# Shaping an antibody against a Pseudomonas sporulation repeat protein

Target, a sporulation repeat-containing protein from the Pseudomonas syringae group, or one domain of it: MDANGLSISWSVQLASMSNRANADNLQKTLRTQGYNAYIRTADGVNRVFVGPLIERAEADRLRDQLDKQQKLKGIVVRFQPERG

Starting antibody Fv: VH: QVQLQQSDAELVKPGASVKISCKASGYTLSEFIIHWVKQKPEQGLEWIGYILTGDGSTKYNEKFKGKATLTADKSSSTAYMQLNSLTSEDSAVYFCKMLHPSYWGQGTTLTVSS VL: DIVMTQSQKFMSTSLGNRVSVTCKASQNVGNFVAWFQQKPGQSPKTLIYSTDLRASGVPDRFTGSGSGTDFTLTINNVQSEDLAEYFCQQSNNGILTFGGGTKLEIK

A model of the two together, with the target as the first chain:
Amino acid sequence: MDANGLSISWSVQLASMSNRANADNLQKTLRTQGYNAYIRTADGVNRVFVGPLIERAEADRLRDQLDKQQKLKGIVVRFQPERG
Amino acid sequence: QVQLQQSDAELVKPGASVKISCKASGYTLSEFIIHWVKQKPEQGLEWIGYILTGDGSTKYNEKFKGKATLTADKSSSTAYMQLNSLTSEDSAVYFCKMLHPSYWGQGTTLTVSS
Amino acid sequence: DIVMTQSQKFMSTSLGNRVSVTCKASQNVGNFVAWFQQKPGQSPKTLIYSTDLRASGVPDRFTGSGSGTDFTLTINNVQSEDLAEYFCQQSNNGILTFGGGTKLEIK
Repeated sequence: MDANGLSISWSVQLASMSNRANADNLQKTLRTQGYNAYIRTADGVNRVFVGPLIERAEADRLRDQLDKQQKLKGIVVRFQPERG
Repeated sequence: QVQLQQSDAELVKPGASVKISCKASGYTLSEFIIHWVKQKPEQGLEWIGYILTGDGSTKYNEKFKGKATLTADKSSSTAYMQLNSLTSEDSAVYFCKMLHPSYWGQGTTLTVSS
Repeated sequence: DIVMTQSQKFMSTSLGNRVSVTCKASQNVGNFVAWFQQKPGQSPKTLIYSTDLRASGVPDRFTGSGSGTDFTLTINNVQSEDLAEYFCQQSNNGILTFGGGTKLEIK
């Protein structure tokens, strides 16, 4: 549904960290739990995400579960594909 | 949308090796986790291992160490599983999958026959 | 190894009924349990992950519950297209093990 014909999808942004090693550690923990976790770095900030998910409602439920069960407060954001 | 596309079915002789591919198409992240699963008729599903496509790190089910070798090509978003020293016990359907989000490949049927 | 046991290999029900498929883990697996549907000749399809989270496109008549070692997939208002085999899976510590499956028949 975007201008390029790709479906809109959603990720949960879990953390913004200046220390890359801390972001890497969180990513590793999430991956051990089975999540597809990725990092986007811009302006000295490393943001850790889980996703993407096709349905917004699924992302909302995942955000809530991560907060409740792991104390990882997140926000649901639109997934931004990598660009060259 | 996102698809895990596996290579075609294989018919091979005992003792040979085979390399099965799993390409993530429509997926723009460069790093992801691919799990491999074996299914024989009436015997259910067995986990083989996983690979992180970013750095190539792996984890294996002990039962498949020496039998399976997992590799990845990050630039083509493709994971591979090589199966060695094939016997009739290796005849099965092999799946690649992601967990979160959950996608399954279509399966690759391997037939080991003399 | 963590063993996932589905004690009922075969279940029979009627259209519109409610059925529950159970899965018991040999040790605590937290909430890291998923449920798959597999129809003959097809790849598995994920219904539920993380015990109670429905995957995209899965009807809300499928629900998951449980904790620790005891997990349940509940199918409300069973439809003819629900004729399939159902598997549980645990993914605690990154290792996957699967239940032996439960075949649902609709009479």

The site spans two helical stretches of the target, around R31 to Q33 and E58 to Q70, and neighbouring loops and strands. The antibody's heavy chain meets target R31, G34 to N36, Y38, P52 and F79, while its light chain meets target T32, Q33, E55 and the second helical stretch.

Nothing here has been made or tested in a laboratory, so structures and binding effects alike are predictions. Antibody residues are marked heavy or light, and numbering runs sequentially along each chain. Each trial makes one or more swaps in the incumbent, the best design so far.

## Trial 1

Light N31, in CDR-L1, grazes target Q65 and Q69. What does light N31S do?

Predicted binding is essentially unchanged, and the incumbent stays. Serine keeps only a faint touch on target Q69, so neither small polar side chain seems to contribute much here.

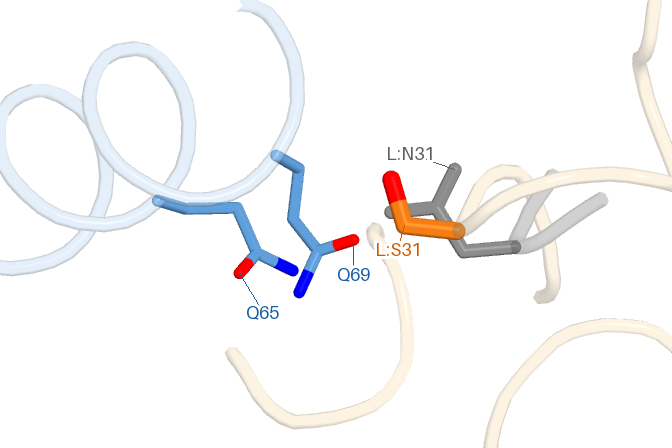
Light N31S beside target Q65 and Q69, with the old side chain gray, the new one orange and target residues blue. Throughout, dashed lines are the polar contacts of just the one model drawn; the text counts only contacts that most of the models share.

## Trial 2

In CDR-H1, heavy L29 rests on target Y38 and F79, heavy F32 brushes target N36, and heavy I33 lies against target R31. How do heavy L29H, F32T and I33W fare together?

They are predicted to weaken binding and are dropped. The variant has no reliable placement on the target, so its contacts are unknown. Added polarity or bulk may disturb the loop, but no single swap can be blamed.

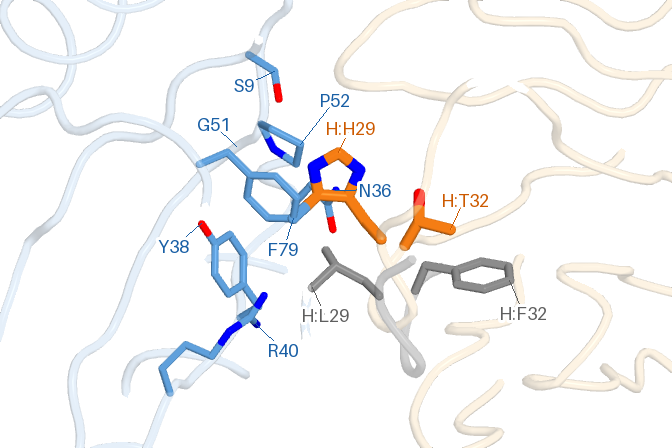
Heavy L29H and F32T among target residues including N36, Y38 and F79.

## Trial 3

Heavy P101, in CDR-H3, lightly touches target N36, G51, P52 and L53. What follows from heavy P101L?

The swap is predicted to weaken binding, so proline stays. No dependable bound structure emerges. Proline restricts the backbone, and a longer, more flexible leucine may unsettle the loop or crowd the target.

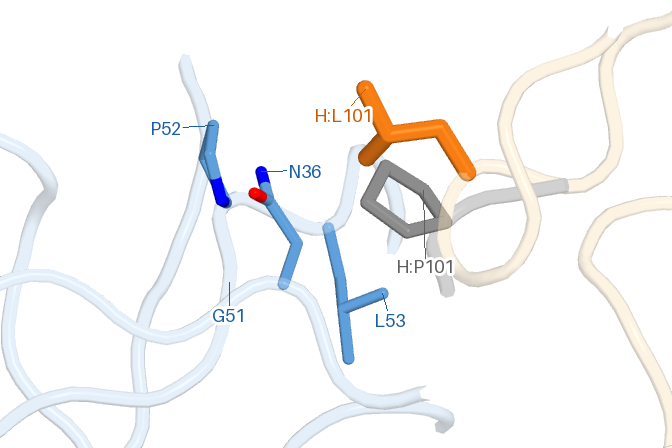
Heavy P101L with target N36, G51, P52 and L53.

## Trial 4

Heavy S57 has no lasting target contact, light N31 grazes target Q65 and Q69, and light L53 sits against target R61, L62 and Q65. What comes of combining heavy S57D, light N31F and light L53I?

The combination is predicted to strengthen binding greatly, and all three swaps enter the incumbent. Light F31 lies across target Q65, Q69 and Q70. Light I53 keeps target L62 and Q65 but leaves R61, and heavy D57 still has no steady partner. The ring plausibly helps by covering the glutamines' methylene groups and flat amides, though its share of the gain is not isolated.

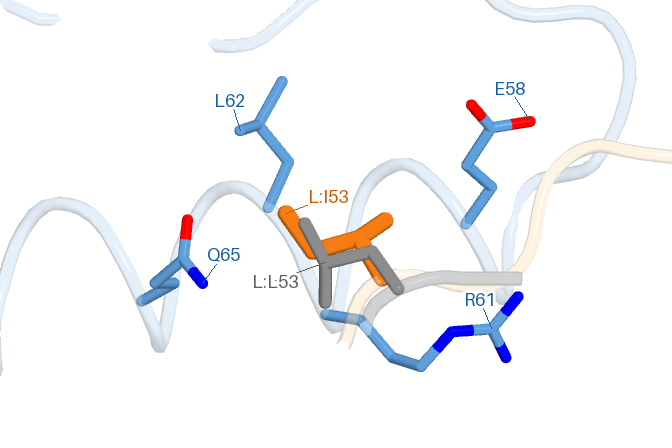
Light L53I with target E58, R61, L62 and Q65.

## Trial 5

Heavy F32 makes only glancing contact with target N36. How does heavy F32D turn out?

It is predicted to weaken binding sharply and is discarded. The complex cannot be modelled with confidence, and the faint original contact does not explain the loss. Phenylalanine may support CDR-H1 from within, in surroundings that suit a charge poorly.

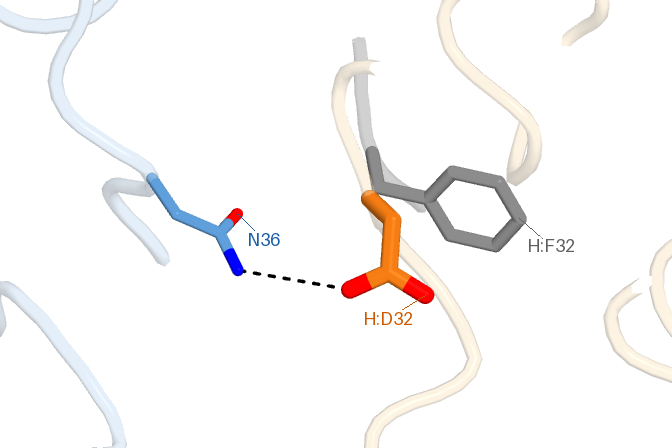
Heavy F32D next to target N36.

## Trial 6

Heavy S30 hydrogen-bonds to target E82, and heavy F32 brushes target N36. Heavy H100 rests on target G34 and Y35 and pairs its backbone with those of target G34 and N36. What happens with heavy S30I, F32Q and H100W?

The incumbent stays, since the trio is predicted to weaken binding severely. The new contacts are uncertain. Isoleucine removes a hydrogen-bonding hydroxyl, glutamine makes a nonpolar position polar, and tryptophan may crowd the backbone pairing. Any of these could contribute.

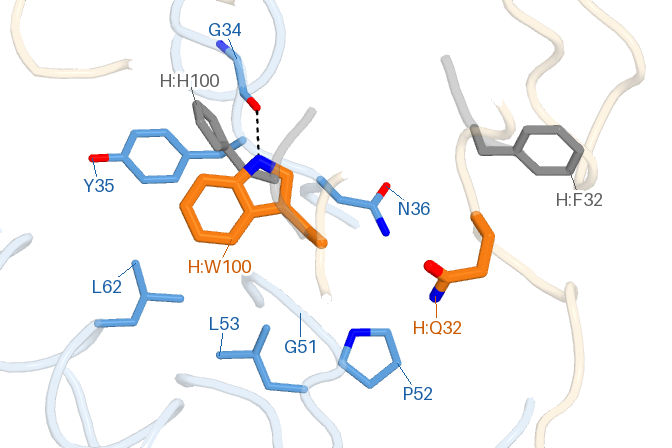
Heavy H100W and F32Q near target residues including G34, Y35 and N36.

## Trial 7

Light Y49, a framework residue, leans on target E58 and hydrogen-bonds to it. What is the effect of light Y49V?

Valine is predicted to weaken binding greatly, and tyrosine is retained. The antibody finds no convincing position on the target. Valine has no hydroxyl and is probably too short to replace the ring's contact.

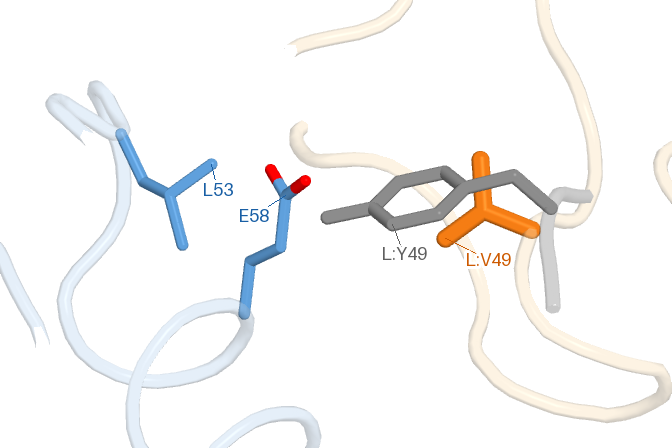
Light Y49V laid onto the earlier design's pose, with target L53 and E58.

## Trial 8

Heavy I33 lies against target R31. Where does heavy I33E lead?

The swap is predicted to weaken binding by a wide margin and is dropped. Glutamate can pair with arginine, but no trustworthy structure shows that here. This position probably needs nonpolar packing against the arginine, and burying a carboxylate may cost more than the attraction repays.

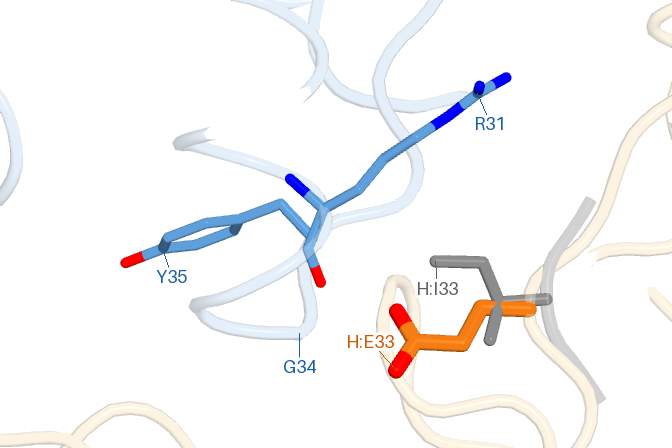
Heavy I33E overlaid on the earlier design's pose, with target R31, G34 and Y35.

## Trial 9

Light G94, in CDR-L3, shares a backbone-to-backbone hydrogen bond with target T32. What does light G94F bring?

It is predicted to weaken binding markedly, so glycine remains. The bound arrangement is unresolved. Glycine may permit a close approach or a backbone turn that a bulky ring prevents.

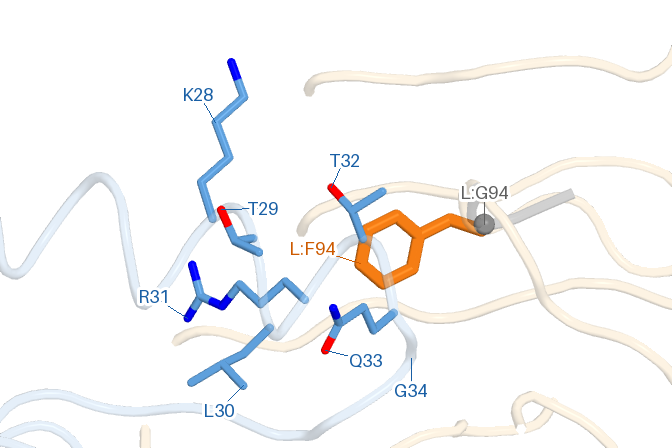
Light G94F placed on the earlier design's pose, beside target K28 through G34.

## Trial 10

Light A55, in CDR-L2, just reaches target E58. How does light A55S compare?

Predicted binding holds about level, and the swap is not kept. Serine likewise only skims target E58, so its hydroxyl apparently adds nothing useful.

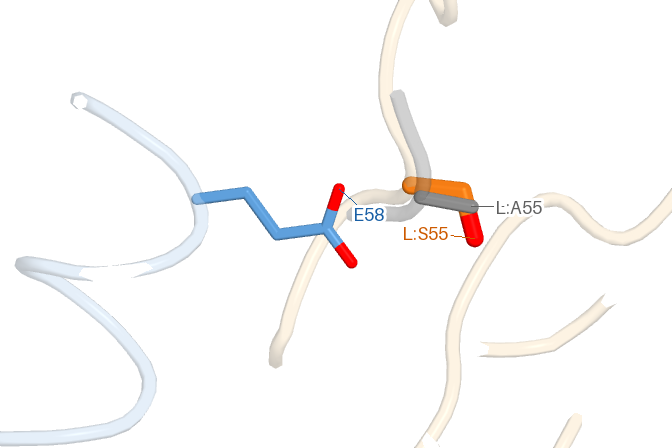
Light A55S beside target E58.

## Trial 11

Light S91, in CDR-L3, grazes target T32 and Q33. What happens with light S91I?

Isoleucine is predicted to strengthen binding and joins the incumbent. It settles against both residues, and light S50 gains a hydrogen bond to target Y35. The branched side chain likely fills space that serine leaves open.

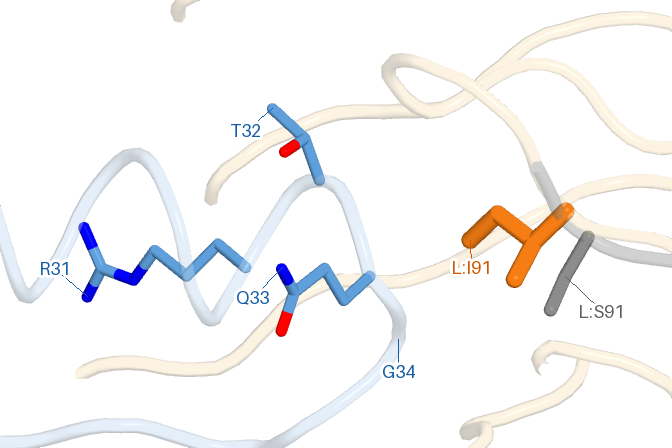
Light S91I with target R31, T32, Q33 and G34.

## Trial 12

Light F32, in CDR-L1, presses against target Q33. What does light F32N do?

The swap is predicted to weaken binding substantially and is set aside. Asparagine hardly reaches target Q33. Although two amides could hydrogen-bond, the broad ring seems to cover this glutamine much more effectively.

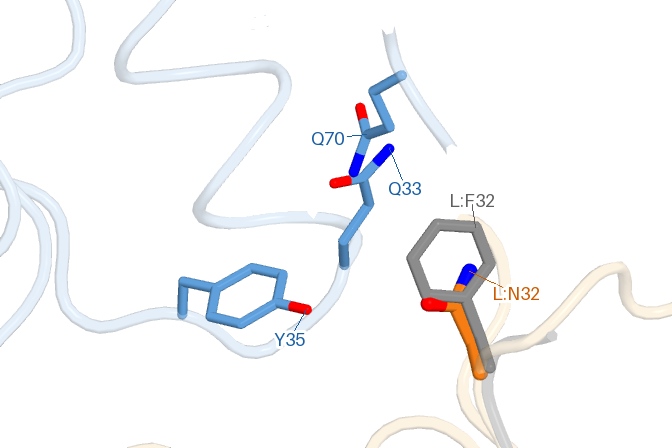
Light F32N with target Q33, Y35 and Q70.

## Trial 13

Heavy I33 and heavy L52 both rest on target R31, and light F32 on target Q33. How do heavy I33V, heavy L52F and light F32N fare as a set?

Together they are predicted to weaken binding, leaving the incumbent in place. Heavy V33 and F52 both maintain contact with target R31. Light N32 only skims target Q33 and Y35, and light S56 loses its hydrogen bond to the backbone of target E55. Given trial 12, light F32N is the likeliest cause.

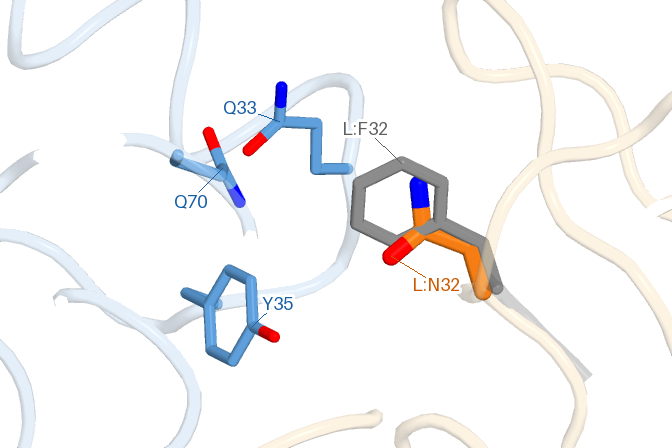
Light F32N, one of this trial's swaps, near target Q33, Y35 and Q70.

## Trial 14

Heavy I33 sits against target R31. What does heavy I33V do alone?

By itself it is predicted to strengthen binding, and the variant becomes the incumbent. Valine still meets target R31, while light I91 gains contact with target G34. Trimming one carbon may let the antibody seat more closely while keeping the position nonpolar.

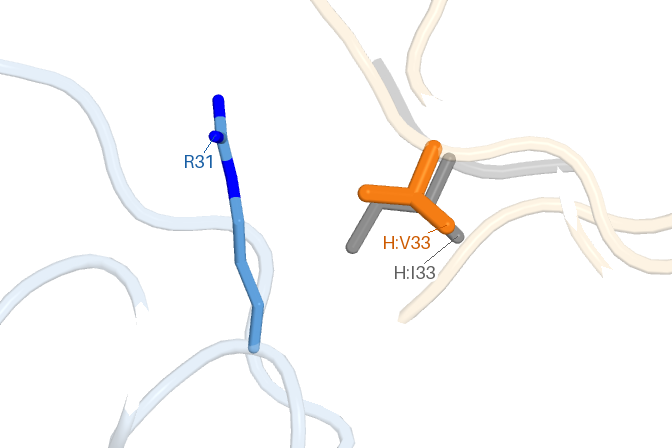
Heavy I33V beside target R31.

## Trial 15

Heavy L29 rests on target Y38, F79 and E82, heavy F32 brushes target N36, and light F31 covers target Q65, Q69 and Q70. What results from heavy L29F, heavy F32L and light F31L?

Predicted binding scarcely moves, so the incumbent stands. Heavy F29 has no stable contact, heavy L32 still brushes target N36, and light L31 keeps target Q65 and Q69.

Nearby, heavy T28 leaves target F79 and P81, and heavy S30 loses its backbone hydrogen bond to target E82. In exchange, heavy Y27 meets target P52 and F79, and heavy E31 gains a backbone hydrogen bond to target R31. These gains and losses may cancel.

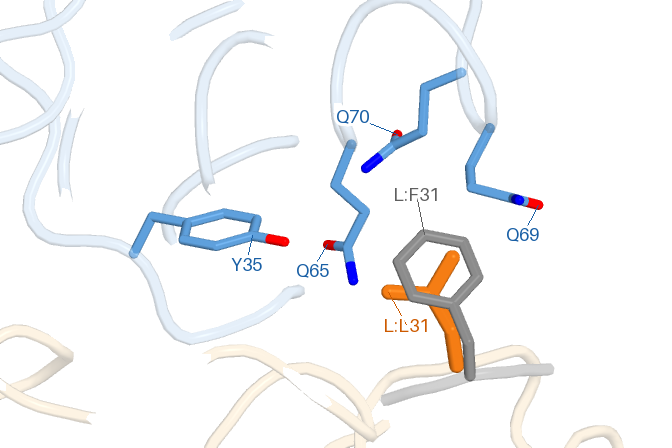
Light F31L with target Y35, Q65, Q69 and Q70.

## What does this target want from a binder?

The best design comes from trial 14. It carries heavy I33V and S57D with light N31F, L53I and S91I, which together are predicted to strengthen binding greatly over the start.

Its sequence: VH: QVQLQQSDAELVKPGASVKISCKASGYTLSEFVIHWVKQKPEQGLEWIGYILTGDGDTKYNEKFKGKATLTADKSSSTAYMQLNSLTSEDSAVYFCKMLHPSYWGQGTTLTVSS VL: DIVMTQSQKFMSTSLGNRVSVTCKASQNVGFFVAWFQQKPGQSPKTLIYSTDIRASGVPDRFTGSGSGTDFTLTINNVQSEDLAEYFCQQINNGILTFGGGTKLEIK

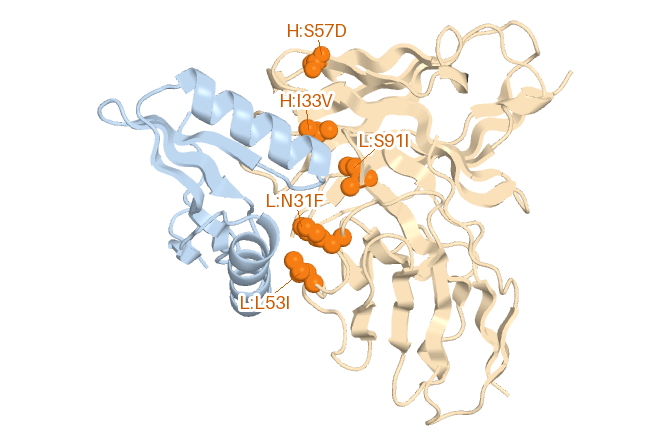
The final complex, with the target pale blue, the antibody pale orange and side chains that differ from the start as orange spheres.

The predictions favor well-fitted nonpolar side chains against the polar residues of the target's helices: a compact valine at heavy 33 for target R31, isoleucine at light 91 for target T32 to G34, and an aromatic ring at light 32 for target Q33 and Y35. Phenylalanine, or perhaps leucine, at light 31 appears to suit target Q65 and Q69, though that evidence comes only from combined swaps.

They also favor keeping the hydrogen-bonding anchors. Light Y49 holds target E58, and the adjoining CDR-L2 bonds to target Y35, E55, E58, R61 and Q65. Light G94 and heavy H100 pair with the target's backbone, with heavy P101 probably steadying CDR-H3.

The predictions argue against shrinking the rings at light 32 and 49 to small side chains, adding bulk at light 94 or heavy 101, and placing acidic residues at heavy 32 or 33. Heavy 32 appears to need a hydrophobic side chain even though it hardly meets the target.